# Minibinder design review: ribose-5-phosphate isomerase

The target is ribose-5-phosphate isomerase.

Target sequence: MIYIGSDHGGFELKEKIKKILLSWGEKFEDVGNTVLDSSDDYPQYAISVAQETSRDERSGKKFPYPWKDRSKGIILCRSAGGVVVASNKVKGARAVACYDPKQALHARLHNDANVMALSGDWLKDSEIEAILTAYLKTEFSGDQRHIRRLKQIEEYEKK

Starting binder sequence: GESEDERERRLNVMAQIIEMMKSILDDIREVLKRDGGKSEESKEDLQDYREMLKEAFKLLPMYL

Modelled complex:
Amino acid sequence: MIYIGSDHGGFELKEKIKKILLSWGEKFEDVGNTVLDSSDDYPQYAISVAQETSRDERSGKKFPYPWKDRSKGIILCRSAGGVVVASNKVKGARAVACYDPKQALHARLHNDANVMALSGDWLKDSEIEAILTAYLKTEFSGDQRHIRRLKQIEEYEKK
Amino acid sequence: GESEDERERRLNVMAQIIEMMKSILDDIREVLKRDGGKSEESKEDLQDYREMLKEAFKLLPMYL
């Protein structure tokens, strides 16, 4: 399942992405805001996306379980920075801001990112579909260097 | 059949994937320029970029 959310700063981009996902036949759940509210605060949406996304991983659906069958988060605000901060407070969430297709590919390959943060202000519209393709279709590499580093993060979260 | 708009979107995504691959090749060039790829850090970087290039290439058939 894809979980998508945004504050007002990411709202327009979120609605564009939902149309792209529909055209691809991809299922998603919009966790909010479902209306444009110029005074809303991003942490509630970031935390909801991260909690829903990480639920399957806490139940055991994590690497090497196939990425296509794992839950995935997409969270948007104006710059992406704040939603990364908020999302990463949730145990099991690995949120990475991605500003182009190469960053989305890298986040998947190296960080096993399960939440992609996007900027409503700083992305090129022409790259949105390539960013989504790289994020949705790239497996985590499984390289022992990356596994070791991710385990260190997991051990910290257990404290 | 594919509409003209759908074809243009598909070709644009292919072009963006190709640009991504070119950017990865530029990253490889920078590592080689730095120290010829000889340090352990550079060997790790090249391994990572090689995998990124392979994975980016796998995305192209989705749009061909």

All structures and effects on binding here are computed, judged from how a predictive model rates the interface rather than from measurement.

## The helix faces near target Glu129 and Lys137

Candidate 1 makes Asp5→Ser + Val13→Ile + Phe57→Glu + Met62→Leu in the binder, and predicted binding is improved. On helix 1, Ile13 stays against target Glu129 but leaves Ala130. On helix 2, Leu62 keeps target Lys137 and gives up Thr133, which binder Leu59 picks up. Positions 5 and 57 make no lasting target contact. Binder Arg9 gains a hydrogen bond to target Ser23, while binder Glu44 loses its salt bridge to target Arg145. This mixed exchange does not clearly explain the gain. The candidate becomes the baseline.

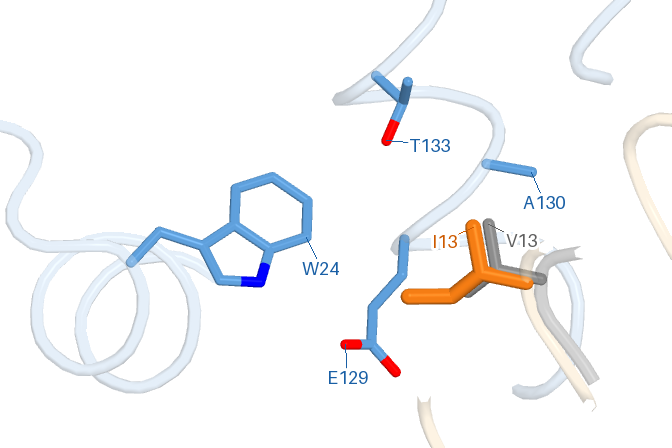
Binder Val13→Ile beside target Trp24, Glu129, Ala130 and Thr133, with the old side chain gray, the new one orange and the target's residues blue. Throughout, dashed lines are the polar contacts of just the one model drawn; a bond that most other predictions lack is treated as absent in the text.

Candidate 2, Asn12→Pro + Leu59→Ile + Leu62→Arg, sharply reduces predicted binding. Pro12 cannot donate the hydrogen bond Asn12 makes to the backbone of target Ser126, and it may distort helix 1, where Arg9 also loses its bonds to target Ser23 and Glu129. Ile59 drops target Thr133. Arg62 leaves target Lys137, plausibly through repulsion between positive charges. The baseline stands.

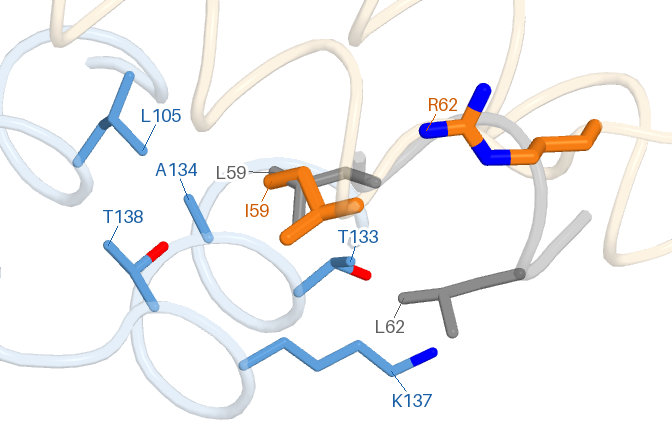
Binder Leu59→Ile + Leu62→Arg near target Leu105, Thr133, Ala134, Lys137 and Thr138.

With candidate 3, Gln16→Asn + Glu51→Val + Pro61→Ala, predicted binding is improved. The shorter amide at 16 trades contact with target Ala130 for a hydrogen bond to the Ser126 backbone, and stays against Glu127. Val51 gives target Leu109 a nonpolar neighbor in place of an acid. Ala61 is outside the interface, though removing a proline may steady helix 2. Any of these could outweigh the hydrogen bond lost between binder Gln47 and target Asp143. All three carry forward.

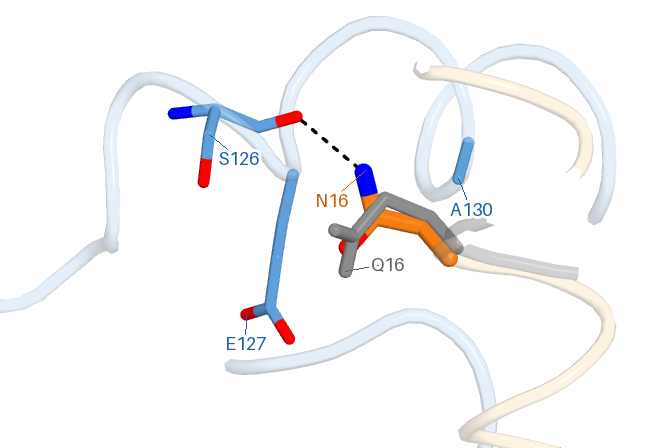
Binder Gln16→Asn alongside target Ser126, Glu127 and Ala130.

Candidate 4 combines Ile13→Leu + Leu62→Phe + Tyr63→Phe, and predicted binding is greatly reduced. Leu13 adds contact with target Ala130, and Phe62 still lies against target Lys137. Phe63 remains beside target Thr133 but lacks the hydroxyl to hydrogen-bond with it, and binder Leu59 loses Thr133 too. A weaker hold on that threonine is a likely factor, although the contacts hardly account for so large a fall. The baseline stays.

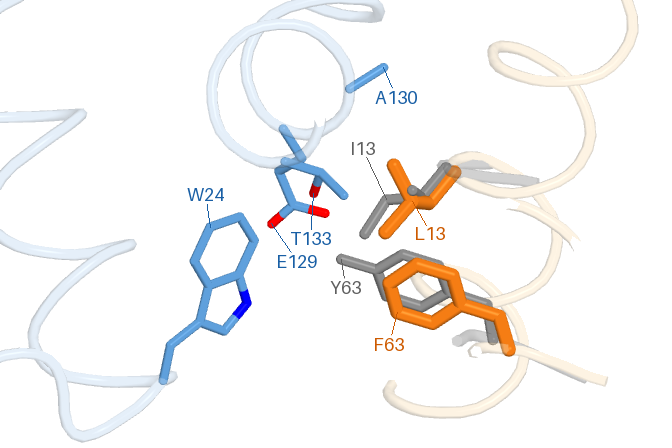
Binder Ile13→Leu + Tyr63→Phe with target Trp24, Glu129, Ala130 and Thr133.

## Helix 2 along target Leu105, Leu109 and Arg145

Candidate 5 brings Glu40→Lys + Glu55→Gln + Leu64→Gln, and predicted binding is improved. Glu55 touches only target Leu109, whereas Gln55 also meets Leu105 and Thr138 and hydrogen-bonds to Thr138 and the Lys137 backbone. A neutral amide can donate hydrogen bonds and is easier to bury beside leucines than a carboxylate. Binder Asp48 also gains a hydrogen bond to target His146. Positions 40 and 64 have no regular target partner, so Gln55 is the likeliest contributor, though it is not tested alone. This is the new baseline.

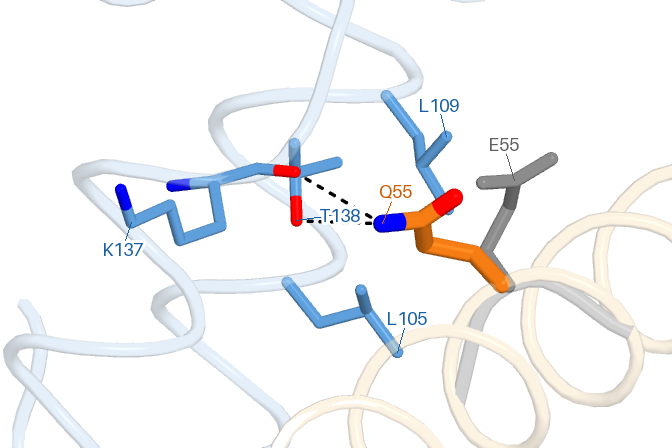
Binder Glu55→Gln among target Leu105, Leu109, Lys137 and Thr138.

For candidate 6, Glu44→Leu + Asp48→Glu + Leu59→Phe, predicted binding is reduced. Leu44 still touches target Arg145, Glu48 keeps the salt bridge to it and adds a hydrogen bond to target His110, and Phe59 extends to target Leu105 and Thr133. However, binder Met52 loses target His106 and His110, and binder Asn16 loses target Ala130. The larger side chains may gain their contacts by unseating others. The baseline is kept.

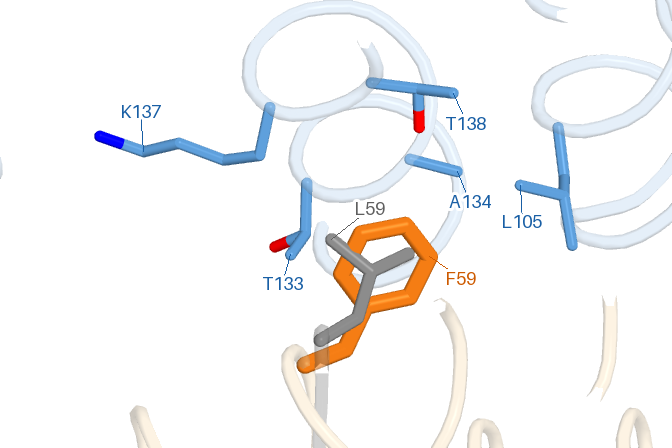
Binder Leu59→Phe near target Leu105, Thr133, Ala134, Lys137 and Thr138.

Candidate 7, Arg9→His + Glu44→Tyr + Met52→Leu, reduces predicted binding. His9 replaces the salt bridge to target Glu129 with a hydrogen bond and misses target Ser23. Tyr44 simply maintains contact with target Arg145, and binder Asp48 loses its bond to target His146. Met52 spans target Lys102, Leu105, His106, Leu109 and His110, but the shorter, branched Leu52 reaches neither Lys102 nor His106, suggesting that this surface suits a long, flexible chain. Nothing carries forward.

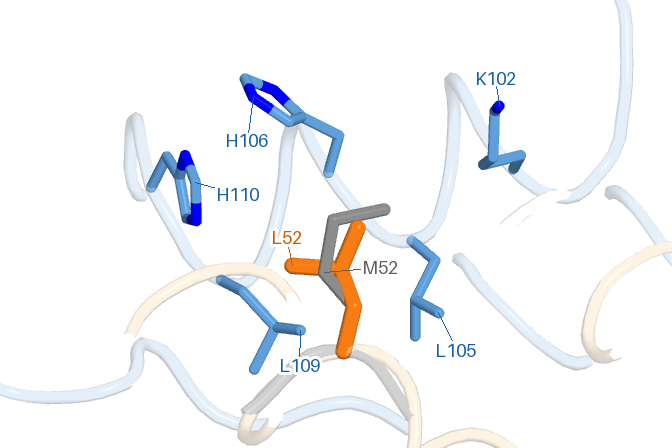
Binder Met52→Leu facing target Lys102, Leu105, His106, Leu109 and His110.

## Helix 1 from target Glu129 to Lys102

In candidate 8, Arg9→Phe + Val51→Leu + Leu62→Tyr, predicted binding is reduced. Phe9 only grazes target Glu129, with no polar group to replace arginine's salt bridge or its hydrogen bond to target Ser23. Leu51 shifts from target Leu109 to His110, while Tyr62 stays against target Lys137. Binder Asp48 gains a backbone hydrogen bond with target His110, apparently too little to offset the losses. The baseline holds.

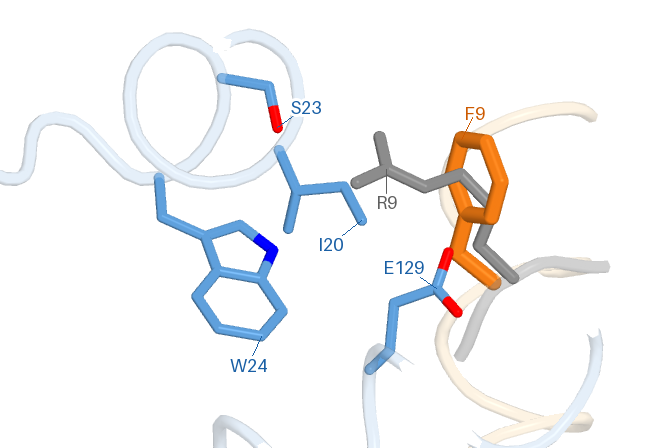
Binder Arg9→Phe beside target Ile20, Ser23, Trp24 and Glu129.

Candidate 9 tries Ile13→Arg + Met52→Leu + Tyr63→Asp, with reduced predicted binding. Arg13 adds a salt bridge to target Glu129, which binder Arg9 already engages. Leu52 again falls short of target Lys102 and His106, the small Asp63 loses target Thr133 entirely, and binder Leu59 leaves target Lys137. An extra charge pair seems a poor trade for this much packing along helix 2, and the changes are dropped.

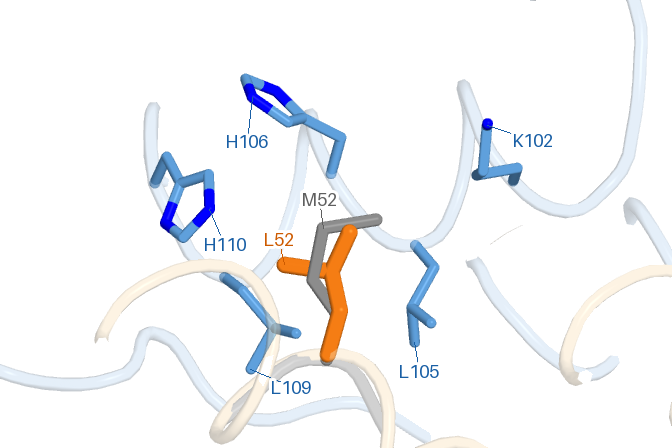
Binder Met52→Leu with target Lys102, Leu105, His106, Leu109 and His110.

Candidate 10 is Ile13→Leu + Met20→Asp + Glu44→Asp. Predicted binding is reduced. Leu13 moves from target Glu129 to Ala130. Asp20 keeps target Pro101 and Lys102 but loses Leu105, as does binder Met52, and binder Tyr63 loses its hydrogen bond to target Thr133. Putting a charge by this largely nonpolar patch probably costs more than Asp44 gains from its new salt bridge to target Arg145. The baseline remains.

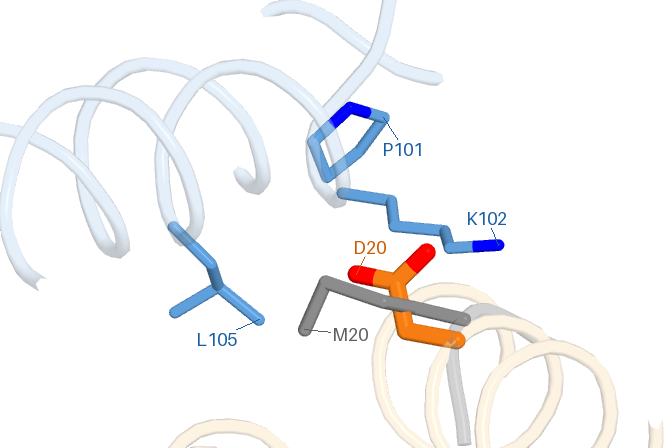
Binder Met20→Asp next to target Pro101, Lys102 and Leu105.

Candidate 11, Asn12→Ile + Ile13→Met + Asn16→Ser + Asp27→Gln, leaves predicted binding much reduced. Met13 spreads from target Glu129 onto Trp24, Ala130 and Thr133. However, Ile12 touches target Ser126 without hydrogen-bonding to it, and Ser16 keeps its own bond there but loses Glu127 and Ala130. Gln27 turns the salt bridge with target Lys102 into a hydrogen bond. Broader nonpolar contact appears unable to replace these polar anchors, and the candidate is set aside.

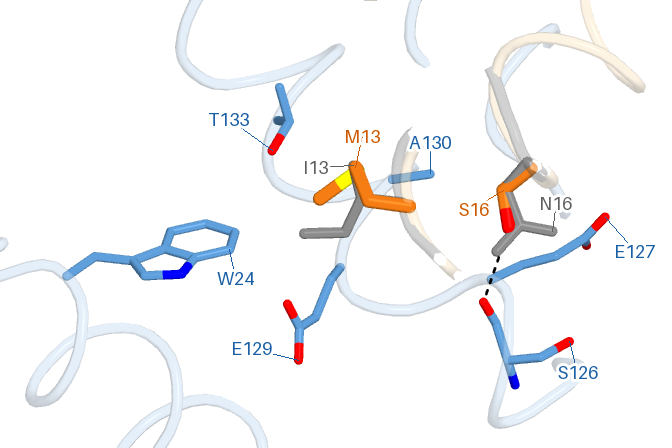
Binder Ile13→Met + Asn16→Ser among target Trp24, Ser126, Glu127, Glu129, Ala130 and Thr133.

## The edges at target Ser126 and Thr138

Under candidate 12, Arg9→Asn + Asn16→Gln + Gln47→Asn + Gln55→Asp, predicted binding is reduced. Asn9 retains only a hydrogen bond to target Glu129. Gln16 loses target Glu127 and the Ser126 backbone bond, suggesting that the longer amide fits less well. Position 47 stays marginal to target Asp143. Asp55 keeps only target Leu109, giving up the hydrogen bonds to Lys137 and Thr138 and returning a charge to a nonpolar spot. The baseline continues.

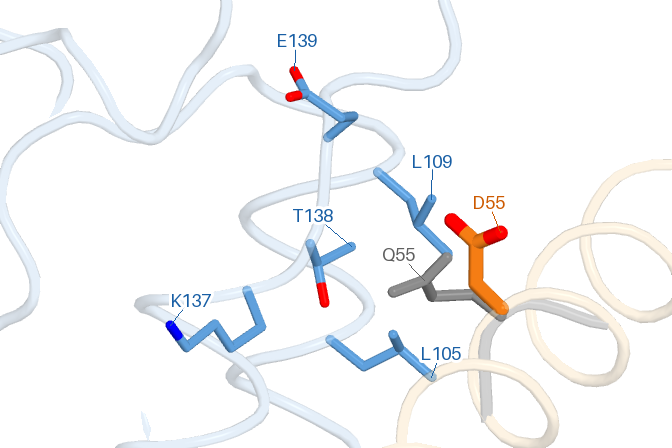
Binder Gln55→Asp near target Leu105, Leu109, Lys137, Thr138 and Glu139.

Candidate 13 introduces Asn16→His + Ile24→Leu + Val51→Trp + Tyr63→Thr, and predicted binding is strongly reduced. His16 still hydrogen-bonds to target Ser126, and Leu24 still touches target Lys102. The clearer losses lie on helix 2: bulky Trp51 leaves target Leu109 for Ser141, Thr63 no longer reaches target Thr133, and binder Met52 and Leu62 lose target Lys102 and Lys137 respectively. That helix probably sits less snugly. None of the changes is kept.

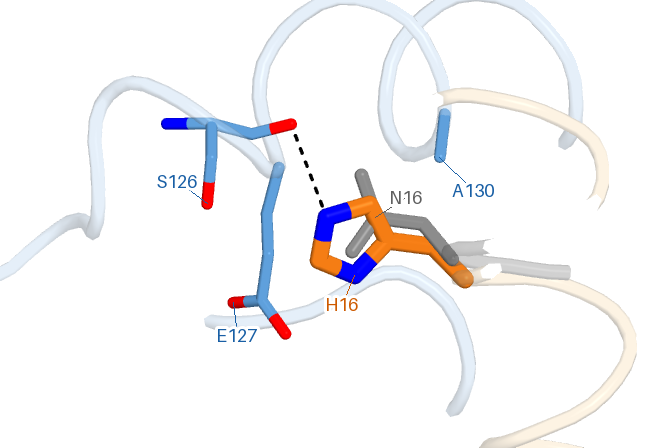
Binder Asn16→His beside target Ser126, Glu127 and Ala130.

With candidate 14, Arg9→His + Ile24→Val + Gln55→Asn, predicted binding is essentially unchanged. His9 hydrogen-bonds to target Glu129 in place of the salt bridge, Val24 only brushes target Lys102, and Asn55 retains just target Leu109. Binder Asp48 also loses its bond to target His146. The contacts do not explain this tolerance, which suggests that neither the Arg9 salt bridge nor the Gln55 hydrogen bonds are indispensable. Staying neutral at 55 may matter more. The baseline is retained.

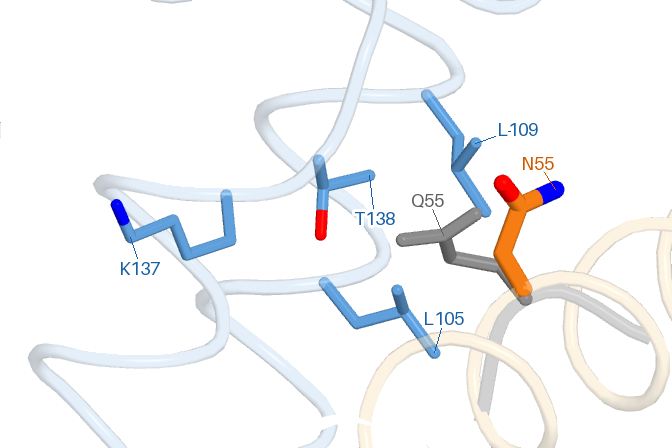
Binder Gln55→Asn with target Leu105, Leu109, Lys137 and Thr138.

## Helix 2 between target His110 and Ala134

Candidate 15, Asp48→Asn + Val51→Asn + Leu59→Tyr, reduces predicted binding severely. The complex is too uncertain to read new contacts from, so only the old ones offer clues. Asn48 removes the charge paired with target Arg145, Asn51 puts a polar group where valine meets target Leu109, and Tyr59 may be too large beside target Ala134. The baseline stands.

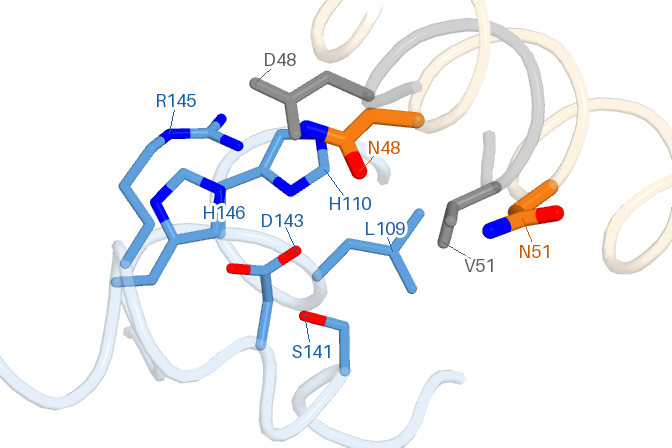
Binder Asp48→Asn + Val51→Asn, with the variant laid onto the earlier design's pose, near target Leu109, His110, Ser141, Asp143, Arg145 and His146.

Candidate 16 makes Met52→Asn + Gln55→Ser + Leu59→Phe, and predicted binding is greatly reduced. Asn52 keeps only target Leu105 and Leu109, while Ser55 skims those leucines and loses the hydrogen bonds to target Lys137 and Thr138. Phe59 again adds target Leu105 and Thr133, but binder Leu62 leaves target Lys137. Small polar side chains likely leave the middle of the interface underfilled. These changes are dropped.

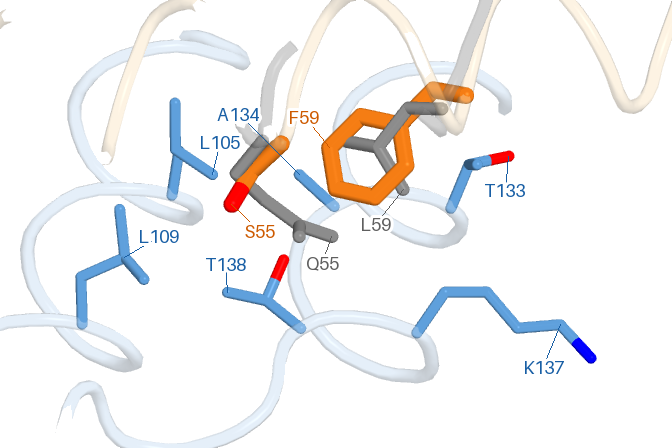
Binder Leu59→Phe + Gln55→Ser among target Leu105, Leu109, Thr133, Ala134, Lys137 and Thr138.

## The resulting complex

The best design is candidate 5, which includes the changes from candidates 1 and 3. Its interface is modelled with confidence, and its predicted binding is greatly improved over the start.

Final binder sequence: GESESERERRLNIMANIIEMMKSILDDIREVLKRDGGKSKESKEDLQDYRVMLKQAEKLLALYQ

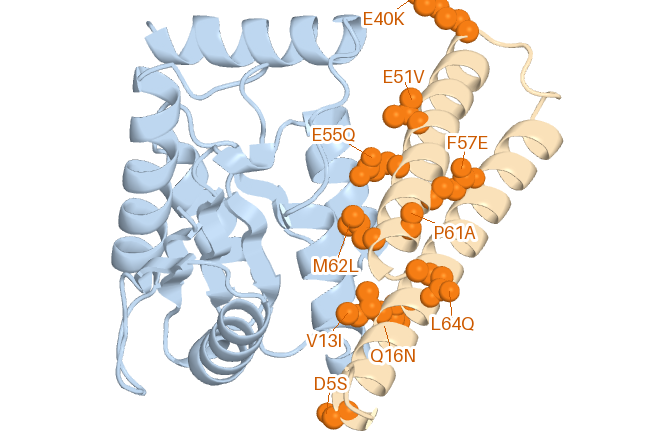
The whole final complex, with the target pale blue, the binder pale orange and the side chains that differ from the start as orange spheres.

## What the target wants

Every candidate bundles several changes, so preferences at single positions are inferences. The predictions favor a nonpolar center over target Leu105 and Leu109, with long, flexible methionines at binder positions 20 and 52 and a compact valine at 51. Beside them, position 55 suits a neutral amide: Gln hydrogen-bonds to target Thr138 and the Lys137 backbone, and Asn appears tolerated. Binder Leu59 and Leu62 cover target Ala134 and Lys137, while Tyr63 offers target Thr133 both a ring and a hydroxyl.

Around this center, the predictions favor matched polar partners. Binder Asn12 and Asn16 bond to the target Ser126 backbone, and binder Asp27 and Asp48 pair with target Lys102 and Arg145. Target Glu129 takes a hydrogen-bond donor at binder position 9, Arg or possibly His, with Ile13 alongside.

They argue against proline within helix 1, acids at binder positions 20 or 55, shorter side chains at 52, bulk at 51, aromatics at 59 and replacing Tyr63. An added salt bridge or wider contact repeatedly fails to improve predicted binding when established contacts are lost with it.